Mutating a minibinder against Methanococcus maripaludis MmarC7_0952

The target was the UPF0179 protein MmarC7_0952 from the archaeon Methanococcus maripaludis. Its site combined strand, loop and helix residues, with hydrophobic patches set among acidic side chains.

Target sequence: MKKITLIGSELAKTGNEFIYLGPLEECEPCRFKRICHNNLDVGTRYKIVSVRSANHPCTVHENGVKVVEVMPAEFTIIIESKKALEGVTLTHVDVHCDRVCCENYLSCHPEGISGKYRVSSILPEKVECKKGNSLKKISIVPVQQ

Starting 83-residue helical binder: SEWQKTLERMARKGESPATISSYLVGQIESGRVPADEVLVYVLKLSEYNYDDRLREVAKFMRFYILVRNGDWDEARKALKEIN

Folding the sequences together gives this model.
Amino acid sequence: MKKITLIGSELAKTGNEFIYLGPLEECEPCRFKRICHNNLDVGTRYKIVSVRSANHPCTVHENGVKVVEVMPAEFTIIIESKKALEGVTLTHVDVHCDRVCCENYLSCHPEGISGKYRVSSILPEKVECKKGNSLKKISIVPVQQ
Amino acid sequence: SEWQKTLERMARKGESPATISSYLVGQIESGRVPADEVLVYVLKLSEYNYDDRLREVAKFMRFYILVRNGDWDEARKALKEIN
């Protein structure tokens, strides 16, 4: 479950989380490419669980990178109430709303989770929606054996 | 796009939230980029890199857009979140 990758030295702190976006074109010639980009799943949120102190140069990160161990992280999204069923693998969860200034916008438009995550729990916090959608806050985890 | 690459370089160089916000407002006011597109990209980049500076930029951009749209109640709430 733990994976090894390289992350920008400014972000390499135990407890920090990130969503892996995949490789950049600048990374193609990099000698660390296999460690940095082939070990992680695109769209998965990871939590840093350990950091090695050695700093390595990187074309993308001016202050270099550090080797870290990461684990998939549980995180919170907002979905339509009818889809909020504990243990269910999530599909088609994007809420049809273009109110970009809504404080919940990013949580209502999660990326890279379809078929990859399941509902861990349904949170009791009410979600207000000016568009009138019936929404629930849920905690999600990667699909596991 | 050129403004997205510039934003990414500014973040990597350690530019302040104020400097980044000023750049982005300039792009919006010049007519080169829609304000909504800027906000969405800053939000995604802040989440993808978990960058507190970009989170502050996003708070400011939300406030900026709400003011532009005349949504004063939401703008007041957004202002309280800015440091």

All structures and binding changes were computed predictions, not measurements. Each mutant was made from the best design so far, called the template, and compared with it.

At the start, binder D36, L39 and V40 in helix 3 lay against target V100, while R62, I65 and L66 in helix 4 covered target C101. Binder K44 and E47 formed salt bridges with target E111 and R45, respectively.

With N49Q+D52S, predicted binding improved over the starting design. Binder N49 had rested on target L11. In a shifted pose, Q49 lay against target F18 and Y20 and hydrogen-bonded to the L21 backbone, while the backbones of binder residues 47 and 49 paired with target I19. Binder S52 only grazed target E10. Glutamine's longer reach may have helped, although neither mutation was tested alone. This mutant became the template.

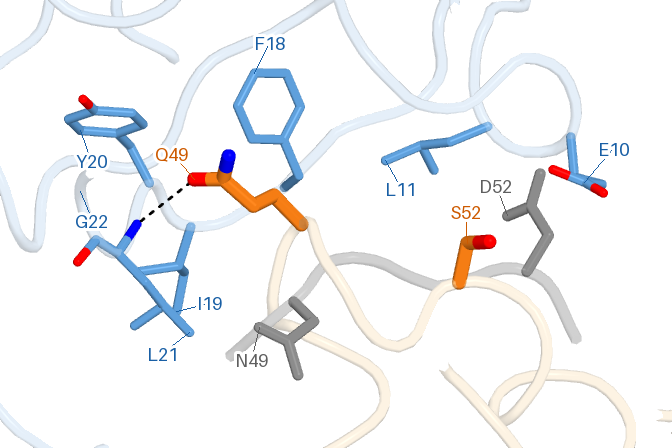
N49Q+D52S near target F18, I19 and Y20, with the old binder overlaid on the new pose, old side chains gray, new ones orange and target residues blue. These views use one predicted model apiece and draw its polar contacts as dashes; only those that persist from model to model count as bonds in the text.

E47M+R55V was probably a neutral change for predicted binding and was not kept. Binder M47 still touched target I19 and L106 but lost the salt bridge to R45, and binder V55 lost arginine's hydrogen bond to the target E17 backbone. Binder Q49 also exchanged several contacts. The two charged side chains seemed dispensable together.

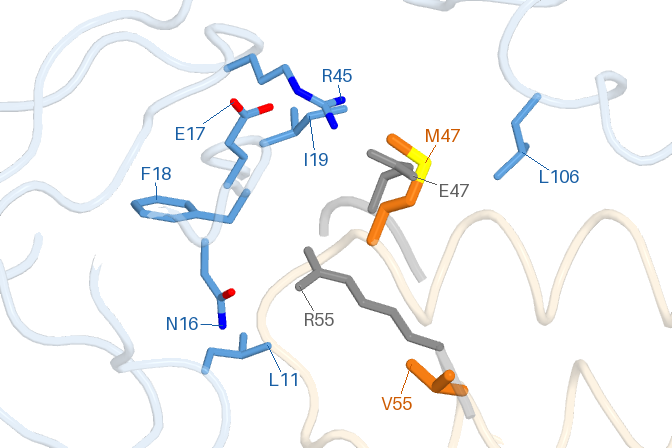
E47M+R55V with target E17, I19, R45 and L106.

For predicted binding, S22A+Q49E+Y50H was harmful, and it was discarded. Binder position 22 made no lasting contact in either form. Binder E49 lost glutamine's hydrogen bonds, and H50 sat by target L11, E17 and F18, whereas tyrosine had met L21, L24 and V60. Unlike glutamine, a charged glutamate side chain cannot donate a hydrogen bond, which may have helped dislodge the loop.

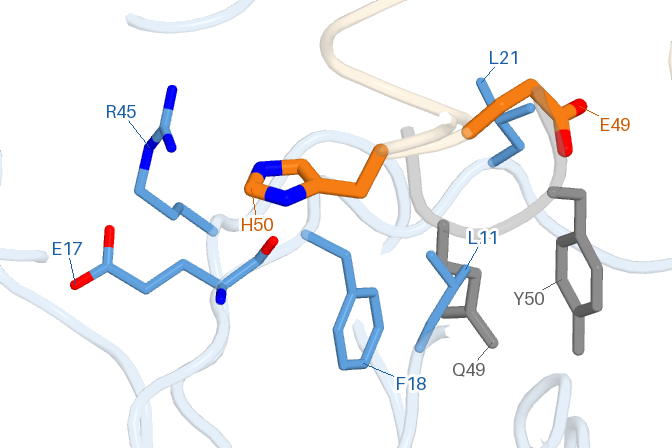
Q49E+Y50H near target L11, E17 and F18, with the old binder overlaid on the new pose.

The E47Q+R76E mutant was expected to bind slightly more strongly and became the template. Binder Q47 replaced the salt bridge to target R45 with a hydrogen bond and kept its contacts with I19 and L106, again suggesting that the charge was unnecessary. Binder position 76 lay outside the interface.

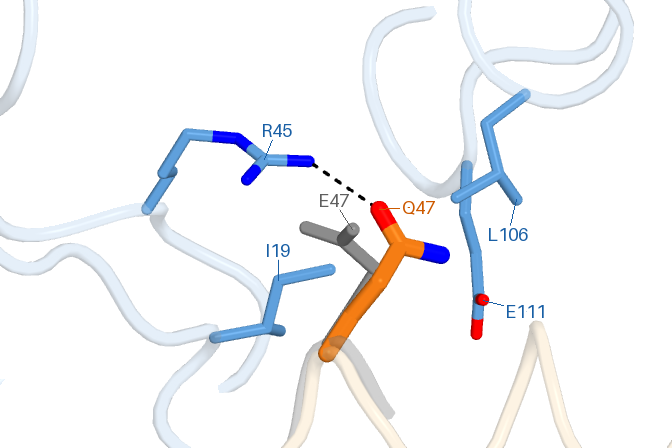
E47Q with target I19, R45 and L106.

With D36G+Y50H+S52V, predicted binding deteriorated, so the template stayed. Binder G36 largely lost contact with target V100, and V52 only brushed target E10 and L11. The pose shifted, binder H50 left target L21 for L11, E17 and F18, and binder Q47 lost its backbone bond to target I19. Histidine had now moved this way twice, making it a likely contributor.

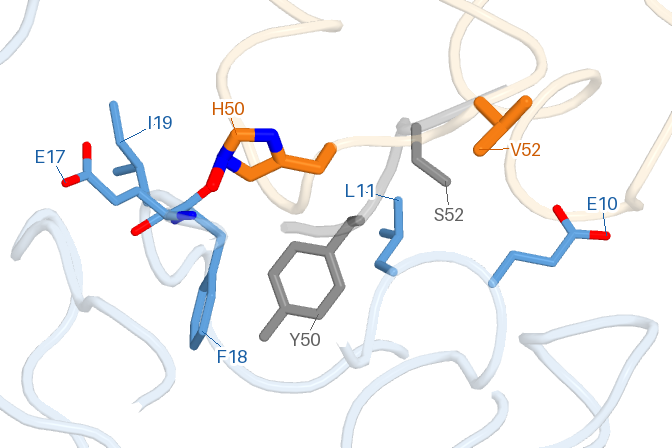
Y50H+S52V near target E10, L11 and E17, with the old binder overlaid on the new pose.

L43Q+Q47L+I65V gave what was predicted to be a slightly better binder, and it was carried forward. Binder Q43 and V65 kept their predecessors' contacts with target L106 and C101, respectively. Binder L47 lost target R45 and L106 but retained both packing and backbone pairing with I19. Leucine plausibly suited that nonpolar neighbor, but the contacts did not explain the gain.

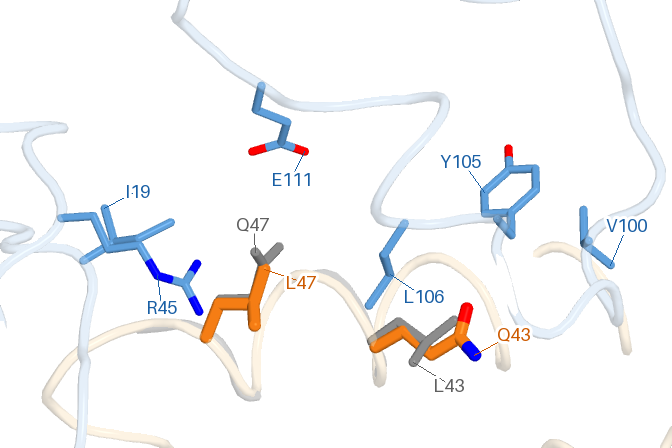
L43Q+Q47L with target I19, R45 and L106.

For modelled binding, Q49E+Y50H was very harmful, and the template was retained. Binder Q49 had hydrogen-bonded to the target backbone at I19, L21 and G22, while Y50 had nestled among target L21, L24, V60 and H61 and bonded to G22. All of this vanished in a shifted pose, with E49 grazing target L11 and H50 again turning to target E17. This loop pair appeared to hold the binder in register.

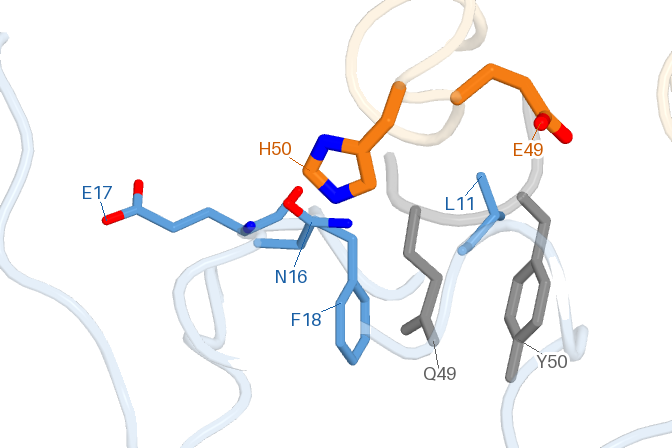
Q49E+Y50H near target L11, N16 and E17, with the old binder overlaid on the new pose.

The D36Y+Q49I mutant was expected to bind far more weakly and was dropped. It could not be placed reliably on the target, so its contacts were unknown. Isoleucine lacks the amide of binder Q49, a plausible cause, but a bulky Y36 where aspartate had touched target V100 could also have interfered.

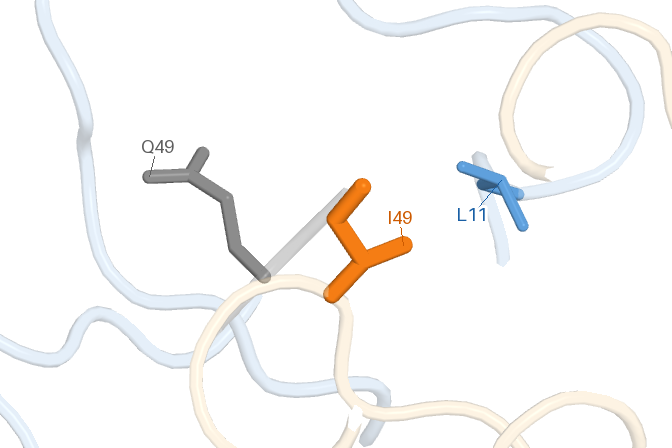
Q49I near target L11, with the old binder overlaid on the new pose.

With D51Y, predicted binding improved, giving a new template. Binder D51 had made no lasting contact, and Y51 only skimmed target L21, although binder Q49 now also packed there. Such small changes hardly explained the gain. Removing a negative charge near an acidic surface, or steadying the loop, may have contributed.

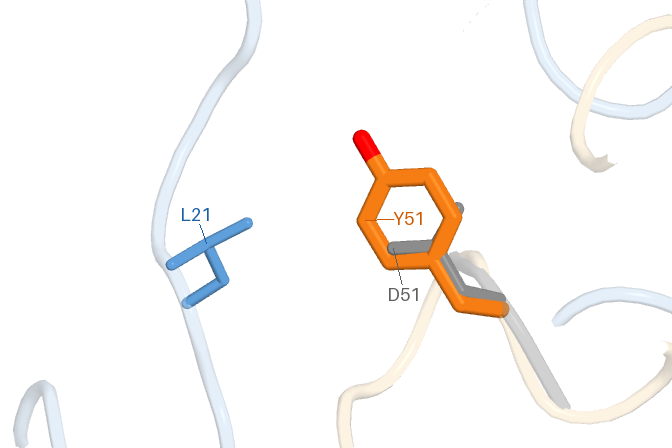
D51Y beside target L21.

G26D was computed to be an essentially neutral change and was not adopted. Neither glycine nor aspartate at this position in binder helix 2 engaged the target.

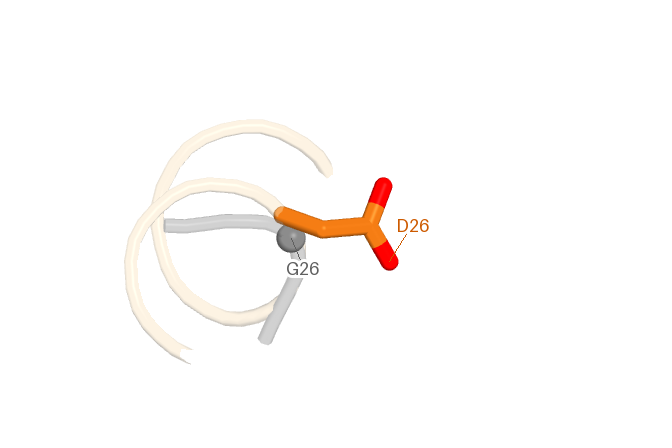
G26D, with no target residue close enough to draw.

For predicted binding, Q43R was inconsequential, and glutamine stayed. Binder R43 kept the contact with target L106 and added hydrogen bonds to the target backbone at V100 and C102. The cost of ordering and desolvating arginine may have cancelled their benefit.

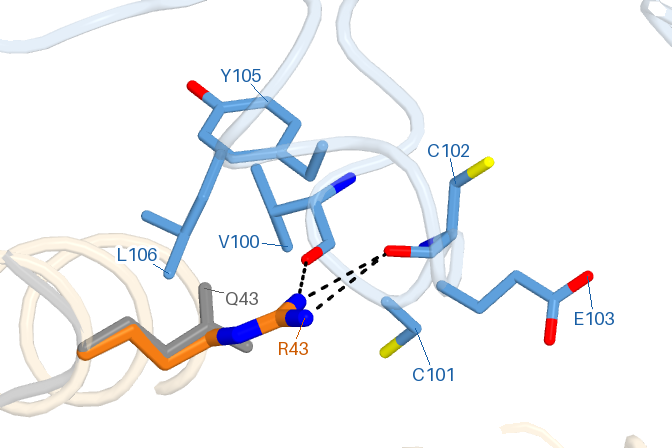
Q43R with target V100, C102 and L106.

The L47Y+Y50L mutant was expected to show far weaker binding and was rejected. Binder Y47 kept the backbone bond to target I19 but lost leucine's packing there. Binder L50 still touched target L21, L24 and V60 but not H61, and both it and Q49 lacked the former hydrogen bonds to target G22. Either mutation could have contributed.

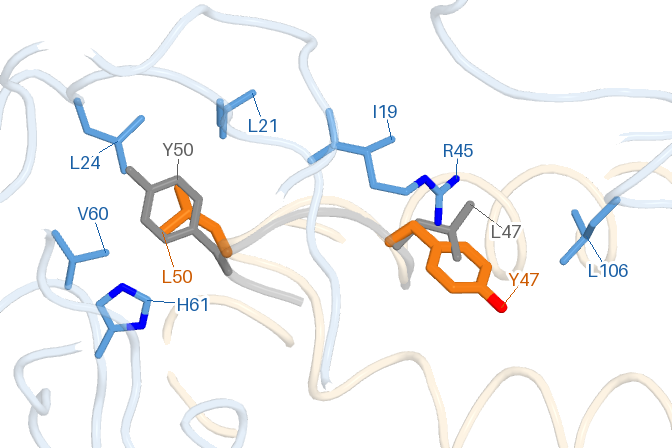
L47Y+Y50L with target I19, L21, L24, V60 and H61.

With K44L+Y50L, predicted binding deteriorated sharply, leaving the template unchanged. Binder L44 touched target E111 but could not form lysine's salt bridge, and binder Y48 lost its hydrogen bond to the same glutamate. Binder L50 again missed target G22 and H61, suggesting that hydrophobicity alone could not replace tyrosine's ring and hydroxyl.

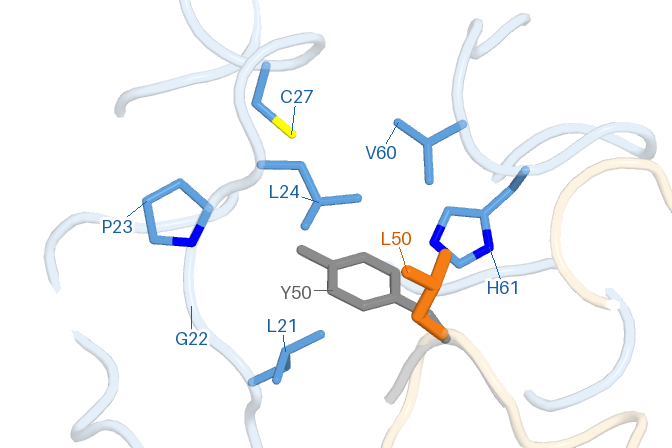
Y50L with target L21, G22, L24, V60 and H61.

The reversion Q43L was probably neutral for modelled binding and was not retained. Leucine touched target L106 just as glutamine and arginine had, so this binder position seemed tolerant of quite different chemistry.

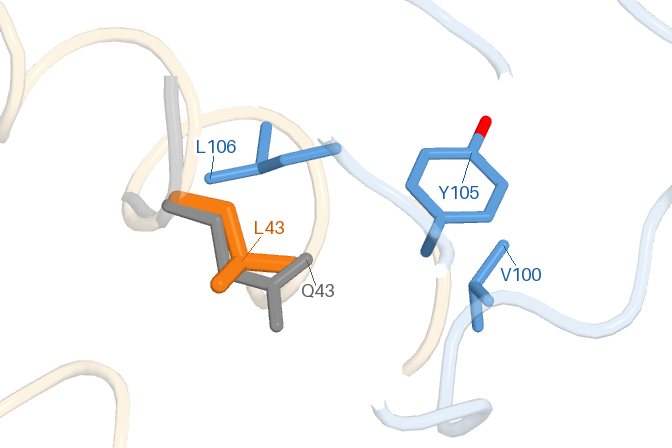
Q43L with target V100, Y105 and L106.

For predicted binding, E76R was slightly beneficial, and the original arginine returned to the template. Neither side chain at this position in binder helix 5 made a lasting target contact, so the small gain had no direct explanation at the interface.

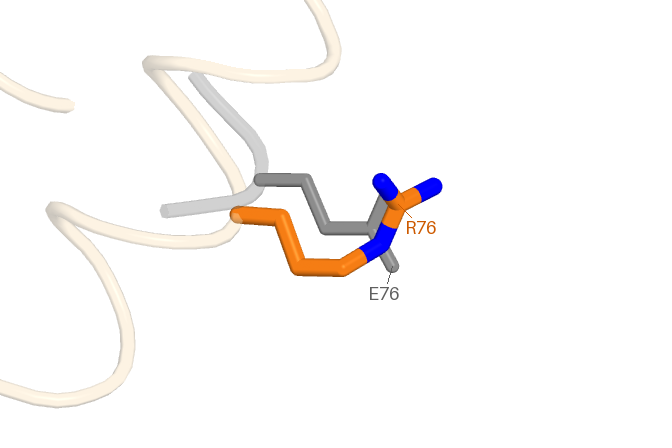
E76R, with no target residue close enough to draw.

The Q43F+Y50L mutant was expected to bind far more weakly and was set aside. Binder F43 kept the contact with target L106, but L50 lost tyrosine's contacts with target G22, V60 and H61. All three mutants containing Y50L had fared very poorly with different partners, which implicated it without isolating it.

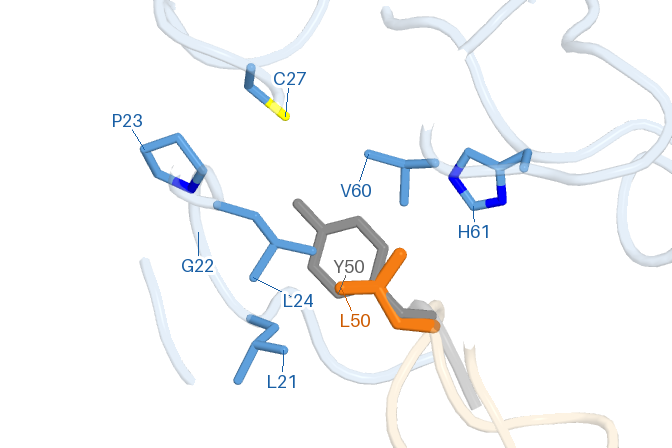
Y50L beside target G22, L24, V60 and H61.

With V40L+R62L, predicted binding remained about the same, and the template stood. Binder L40 covered target V100 and Y105 as valine had. Binder L62 packed against target C101, giving up arginine's hydrogen bond to that backbone and its contact with target E103, in what may have been an even trade.

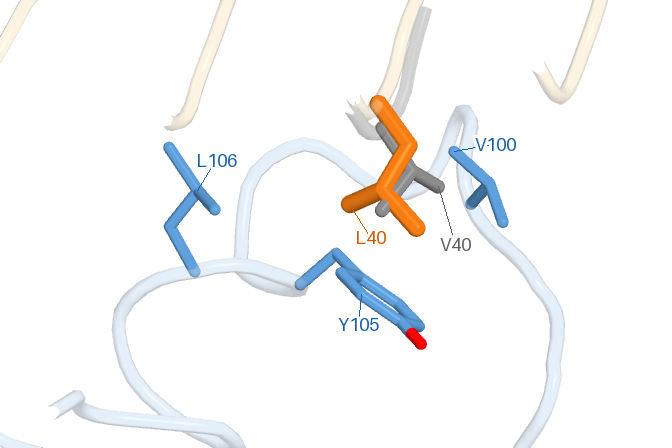
V40L with target V100, Y105 and L106.

The best design carried L43Q+E47L+N49Q+D51Y+D52S+I65V. It was predicted to bind far better than the start, with a confidently modelled interface.

Final sequence: SEWQKTLERMARKGESPATISSYLVGQIESGRVPADEVLVYVQKLSLYQYYSRLREVAKFMRFYVLVRNGDWDEARKALKEIN

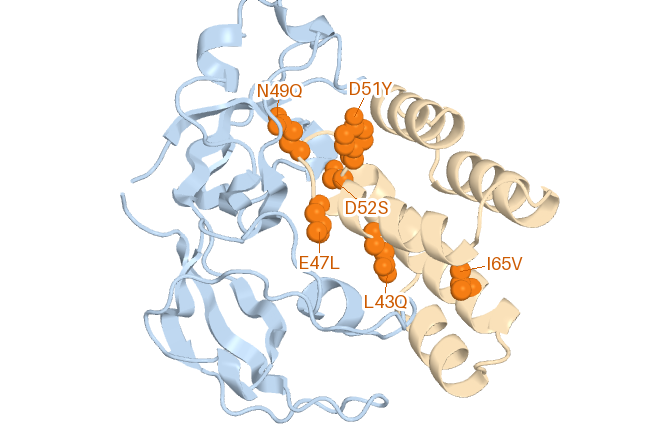
The final complex, with the target pale blue, the binder pale orange and side chains that differ from the start as orange spheres.

The predictions favored a binder whose backbone at positions 47 and 49 paired with target I19. They preferred glutamine at 49, offering an amide to the target backbone at L21 and G22, and tyrosine at 50, bonding to target G22 amid L21, L24, V60 and H61. Binder position 47 needed no charge and accepted leucine, while tyrosine outperformed aspartate at 51. Binder K44 and Y48 supplied polar partners for target E111, and nonpolar L39, V40, V65 and L66 covered the patch at target V100, C101 and Y105, although none of these was tested alone. Binder position 43 was permissive, as 40 and 62 appeared to be. The predictions argued against histidine or leucine at 50 and glutamate or isoleucine at 49, each tried only alongside other mutations, and more generally against changes that drew this loop away from target L21 and G22.